A tyrosine in a helix of the target, between an arginine and a second tyrosine, offers a binder both an aromatic face and a hydroxyl for hydrogen bonding. The target is an ECF-subfamily RNA polymerase sigma-70 factor from Catalinimonas alkaloidigena, possibly a single domain of it, and the binder is a 63-residue, three-helix minibinder. All structures and changes in binding described here are computed, not measured.

Target sequence: MLSDAHLWARFQAGDREAFAAIYQRYGKLLTQYGMRLVHDKERVRDAVQDLFVYLWEKRMRLGAVRSLPSYLLISLRRQLLQARTSRYGALGLERTDESATEMSVERQLIQEQERGLALQRLTKAMEALPDRQREAIFLRYYCELDFPDVAEVMAINTRSVYKLMYKAIEHMRKNFPTLTFSLILLCLLLG

Starting binder: SYYLENGITERDAVRMAFMLGMDMLRFRMAEARARGEDDSEEHLADAAMLRRFQRLYRRNFEQ

Predicted structure:
Amino acid sequence: MLSDAHLWARFQAGDREAFAAIYQRYGKLLTQYGMRLVHDKERVRDAVQDLFVYLWEKRMRLGAVRSLPSYLLISLRRQLLQARTSRYGALGLERTDESATEMSVERQLIQEQERGLALQRLTKAMEALPDRQREAIFLRYYCELDFPDVAEVMAINTRSVYKLMYKAIEHMRKNFPTLTFSLILLCLLLG
Amino acid sequence: SYYLENGITERDAVRMAFMLGMDMLRFRMAEARARGEDDSEEHLADAAMLRRFQRLYRRNFEQ
């Protein structure tokens, strides 16, 4: 797998395969993040498409990027927030790509029930978070950004991200007191 | 299954759950240290569980 820096440089030089690879790598991540900001699948789809059209048209004028996912997330966030009525921008987890672990029928059935409960509790805990806390959690864990990159995307300083993450986790612990145990069980079931 | 709302796969949801679990333990351990309770049974158990989460995360999600 080519590094982001390598893909970006080739894309800027007009390599259509590199451009397609960037979309394949980040298109789903961008769509999922956009759905967390606005509750409008068509707006998110159009915004992601417009972003990639813009990237191709301006490829020779764009500089190097320190973090490709951060740059893409910043660009998408700005476009979606410009005209957003964001009351409905927070979404829970939905839709499954089913996969089953090859184990005994009894063990597999028990593991599926416990995994389902843990993920349901996580979903409810995330849905209960204030919007900014939920955004930070999503950027941190779904998008796998470190705190400085989360800060850059959200246009706040890194210390504020730490406080935001701390408040989000405190909120989850207080309002979903069995969540930590559920996550521990999930970990053991995957072992 | 309703775990994959908005197209998030179950694998992605499990990965997020692991990362969140690790951070919940890290924050709880930091609070215990701030209270001077970092030699308590609860803190030591949290530390052991954090190490277990880290090992399983690397095994299941590390390239």

That tyrosine is the target's Y141. Each trial changes the binder and is compared with the parent sequence, the best design up to that point.

Trial 1 combines R15W and N60Q. In helix 2, R15 forms a salt bridge with the target's E144 and hydrogen bonds to the Y141 backbone; N60, in helix 3, has no lasting contact. The predicted effect is a looser hold, and both changes are dropped. The variant cannot be placed reliably on the target. Losing the salt bridge is a plausible cause, though R15W is not tested alone.

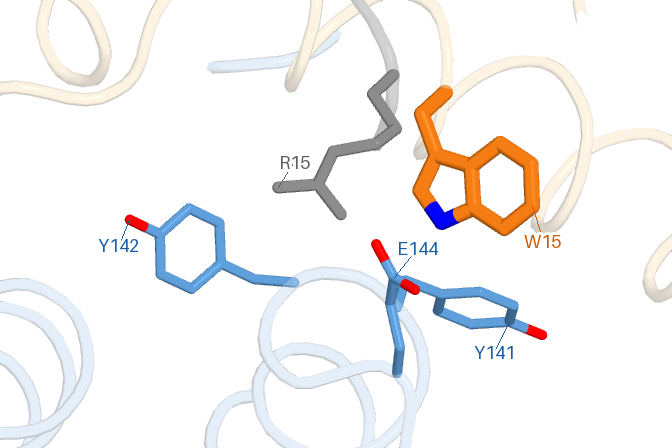
R15W beside the target's Y141, Y142 and E144, with the old side chain gray, the new one orange and target residues blue. Throughout, dashed lines are the polar contacts of just the one model drawn; only those that persist from model to model count as bonds in the text.

Trial 2 pairs G21A in helix 2 with M49L in helix 3. G21 only grazes the target's L183, and M49 rests on I184. The variant is predicted to perform better than the parent sequence, and both changes carry forward. A21 now packs against L183, while L49 keeps I184. Alanine may fill a small hydrophobic gap and steady the helix, but neither change can take the credit alone.

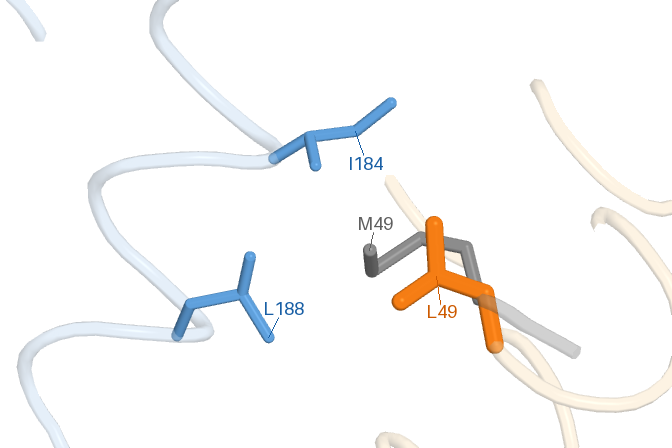
M49L with the target's I184 and L188.

Trial 3 is A13I, at a helix 2 position touching the target's L119. The computed result points to a gain in affinity, and I13 is kept. It retains L119 and reaches T123, while the binder's Y3 gains T123 and M126 and its Y2 gains R36. The larger hydrophobic side chain probably fills spare room and helps seat helix 1.

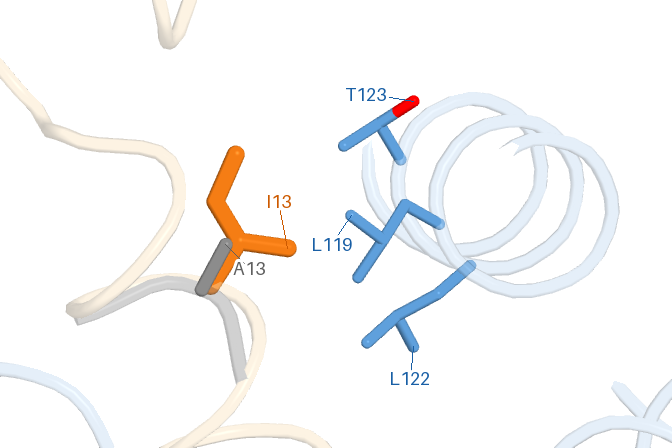
A13I with the target's L119, L122 and T123.

Trial 4 brings Y2H, D23H and L49F. In helix 1, Y2 lies against the target's M35, R36 and H39 and hydrogen bonds to the M35 backbone. D23, in helix 2, pairs with R140 and hydrogen bonds to Y141; L49 has no steady partner in this parent sequence. Following these changes, the binder is expected to bind far less tightly, so none is kept. H2 loses its hold, and H23 keeps the Y141 bond but not the salt bridge. These losses likely outweigh F49's new packing on I184 and L188.

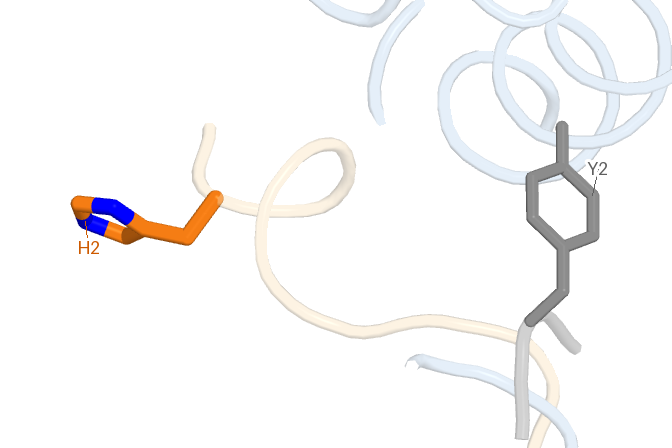
Y2H, with the old binder laid onto the new pose and no target residue near enough to draw.

Trial 5 combines Y2R, E10L and M16S. Y2 sits on the target's M35, R36 and H39. In helix 2, E10 touches L119, and M16 nestles among M126, Y141 and Y142. Grafting these changes onto the parent sequence greatly loosens its predicted grip, and they are discarded. No dependable pose emerges. Serine may leave a hollow where methionine sat, and R2 may repel R36, but the effects cannot be separated.

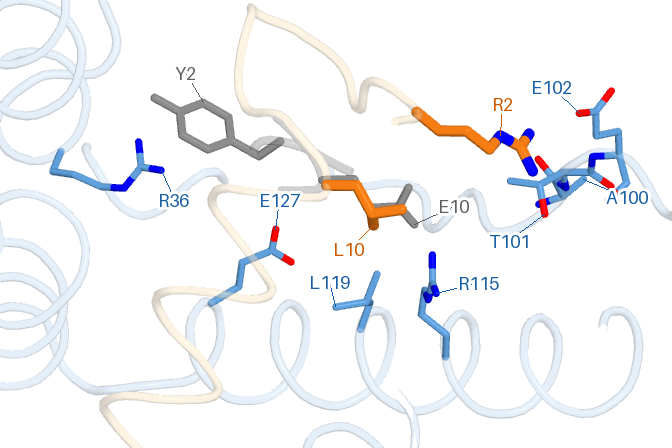
Y2R and E10L, with the variant laid onto the earlier pose, near the target's R36, R115, L119 and E127.

Trial 6 is I13L, where isoleucine contacts the target's L119 and T123. The modelled interaction is essentially undisturbed, and I13 stays. Leucine reaches the same residues, suggesting that hydrophobic bulk matters more here than branching.

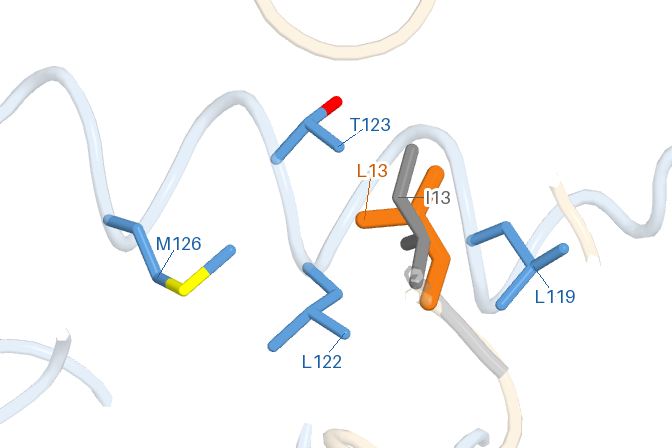
I13L with the target's L119, L122, T123 and M126.

Trial 7 makes G7T, D23A and L49I. G7, in the loop after helix 1, forms a backbone hydrogen bond with the target's K28. D23 engages R140 and Y141, and L49 has no regular contact. The predicted hold is far looser, and the parent sequence stands. T7 loses the backbone bond, A23 keeps only packing on Y141, and I49 finds no partner. The binder shifts, giving up Y2's contact with R36 and Y3's with T123 and M126. Both a distorted loop and the missing carboxylate could contribute.

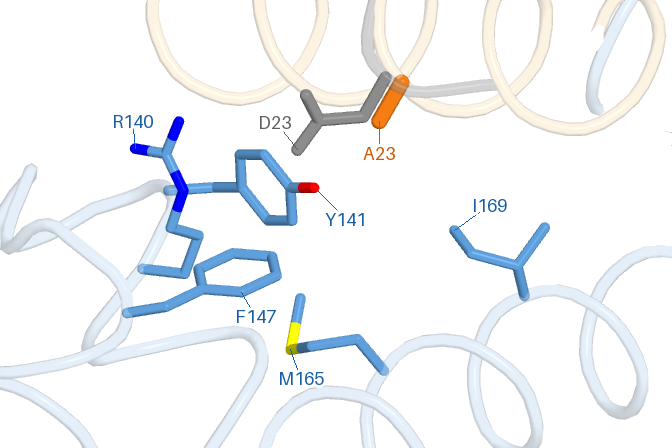
D23A with the target's R140, Y141, F147, M165 and I169.

Trial 8 combines Y3F, R15K and D23N. Y3, in helix 1, lies among the target's R36, T123, M126, E127 and F138. R15 bonds to E144 and the Y142 backbone, and D23 to R140 and Y141. The variant is predicted to perform far worse than the parent sequence and is set aside. Its position on the target is uncertain. Though conservative, the changes remove a hydroxyl, a guanidinium group and a negative charge, which together may cost too much polar bonding.

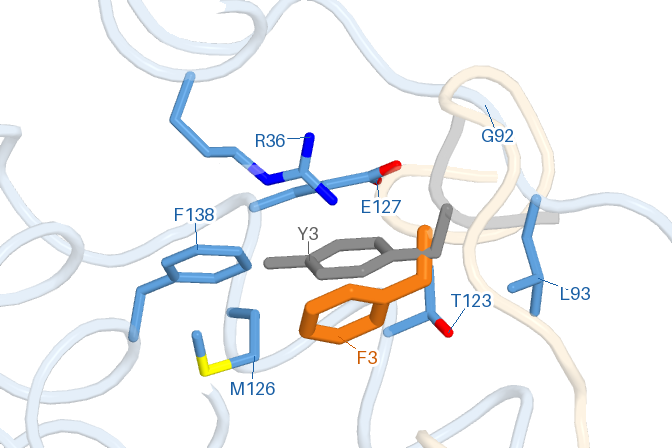
Y3F among target residues including R36, T123, M126, E127 and F138.

Trial 9 introduces E5L in helix 1, with V14H and A17G in helix 2. E5 has no consistent contact, V14 touches the target's L119 and L190, and A17 brushes L122, L183, L186 and C187. There is probably no real difference in computed affinity, so the parent sequence is retained. H14 keeps L119 and trades L190 for packing on L186 and a hydrogen bond to its backbone. L5 stays free and G17 remains in light contact. These positions may be tolerant, or gains and losses may cancel.

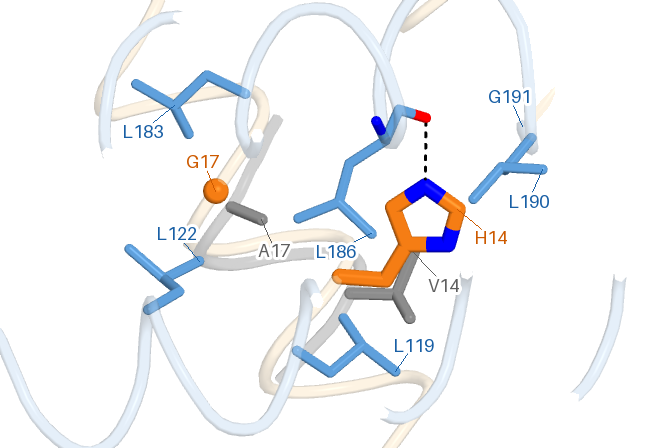
V14H and A17G with the target's L119, L122, L183, L186, L190 and G191.

Trial 10 pairs G7A with E31L. G7 makes its backbone bond to the target's K28, and E31, in helix 2, hydrogen bonds to Y166. The binder is expected to bind less tightly, and neither change is kept. Both bonds disappear, A7 only skims Q32, and the pose shifts, with the same Y2 and Y3 losses seen with threonine at position 7. The loop may need a backbone shape that favors glycine, although neither replacement is tested alone.

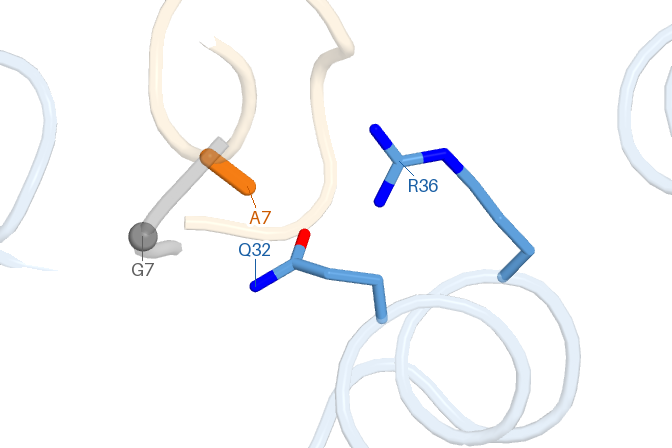
G7A with the target's Q32 and R36.

Trial 11 combines S1R and I8A. The terminal S1 lightly touches the target's T96 and T123, while the loop residue I8 tucks against Q32, F138 and Y142. Adding these changes sharply weakens the predicted grip, and both are dropped. R1 finds no stable partner, A8 merely grazes K28, and Y2 and Y3 again lose contacts. Alanine is probably too short to anchor the loop on the aromatic patch, though R1 may share the blame.

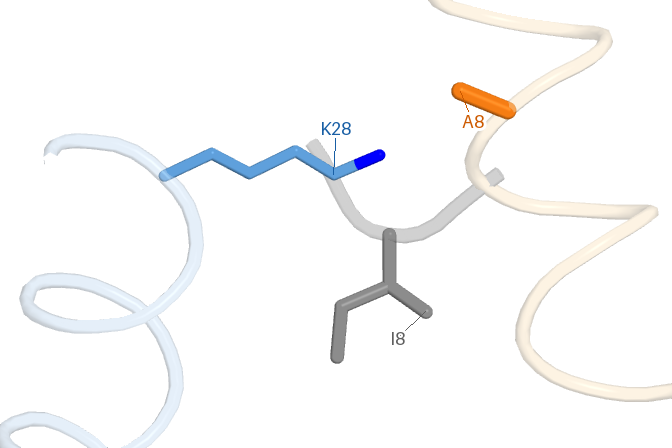
I8A near the target's K28, with the old binder laid onto the new pose.

Trial 12 makes M19R, A32S and E62L. M19, in helix 2, lies against the target's Y141 and E144; A32 in the same helix and E62 in helix 3 have no persistent contacts. The modelled interaction is reinforced, and all three changes carry forward. R19 keeps methionine's partners, while S32 and L62 stay off the target. Arginine could suit the acidic E144, but no salt bridge appears and it sits near the like-charged R140. The contacts do not explain the gain.

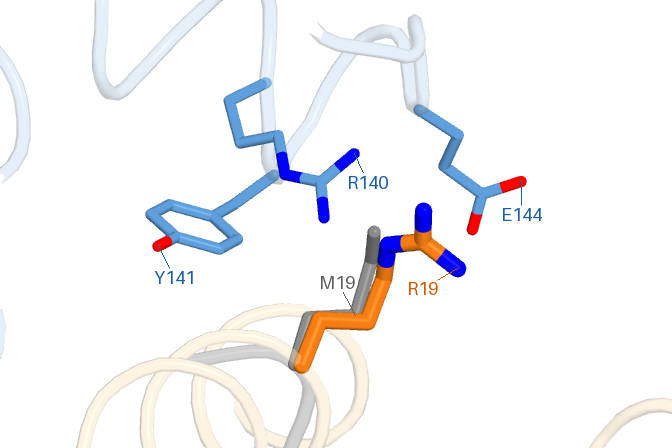
M19R with the target's R140, Y141 and E144.

Trial 13 is F53L, in helix 3, where the ring rests on the target's I184 and C187. The predicted hold is much looser, so F53 stays. Leucine leaves both residues for L188. Farther away, the binder's Y2 loses Q32, M35 and F138, while I8 gains Q32 and F138. The ring probably covers this hydrophobic patch in a way the smaller leucine cannot.

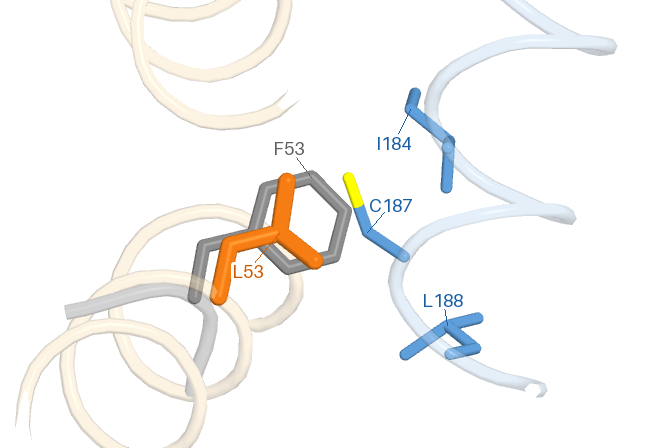
F53L with the target's I184, C187 and L188.

Trial 14 pairs V14I with F53L. V14 now touches the target's L190, and F53 sits on I184 and C187. The variant is predicted to perform worse than the parent sequence and is not kept. L53 again moves to L188, while I14 spans L119 and L190. The loss is smaller than with F53L alone, so isoleucine's extra reach may partly compensate.

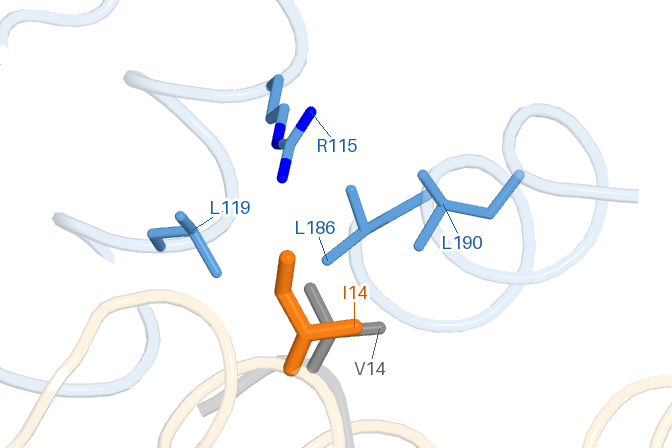
V14I with the target's R115, L119, L186 and L190.

Trial 15 is F27L, at a helix 2 position lying against the target's M165 and I169. The prediction is a probable loss in affinity, and F27 stays. Leucine gives up both contacts and touches Y166 instead, suggesting that it lacks the breadth to cover the same surface.

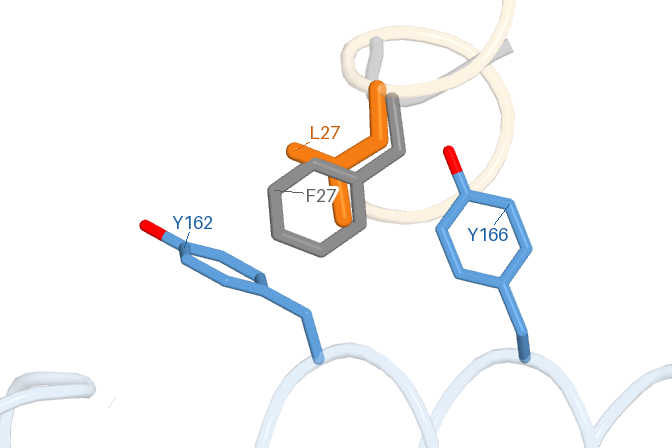
F27L near the target's Y162 and Y166, with the old binder laid onto the new pose.

The best design overall comes from trial 12 and carries A13I, M19R, G21A, A32S, M49L and E62L. It is predicted to bind far better than the starting binder, with a confidently modelled interface.

Final binder: SYYLENGITERDIVRMAFRLAMDMLRFRMAESRARGEDDSEEHLADAALLRRFQRLYRRNFLQ

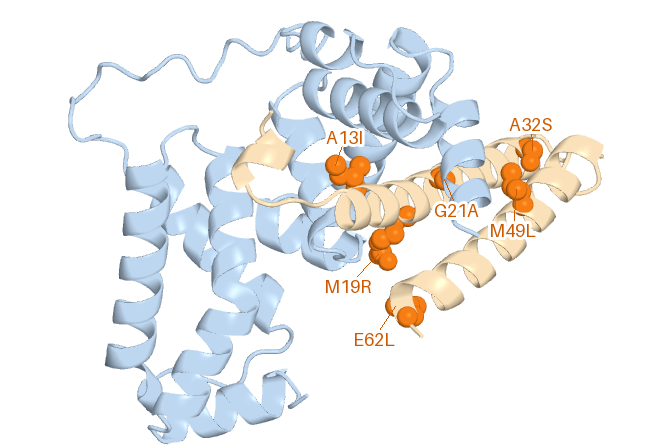
The final complex, with the target pale blue, the binder pale orange and side chains that differ from the start as orange spheres.

The predictions favor a binder that covers the target's hydrophobic surface with well-sized side chains. The clearest evidence comes from single changes: isoleucine or leucine at binder position 13 against L119 and T123, phenylalanine at 27 against M165 and I169, and phenylalanine at 53 against I184 and C187. The binder's M16 and L20 pack around the target's Y141, although L20 is never varied.

Combined changes give less certain support for the rest. They favor an aspartate at binder position 23 for the target's R140 and Y141, an arginine at 15 for E144, and a glutamate at 31 for Y166. They also favor keeping the binder's Y2 and Y3 seated on the target, with G7 in the loop and I8 against Y142. A21, L49 and R19 belong to improved designs without individual credit, and position 14 appears to accept some variety. The changes to avoid are shrinking the hydrophobic anchors, replacing the loop glycine and disturbing the charge pairs on either side of Y141.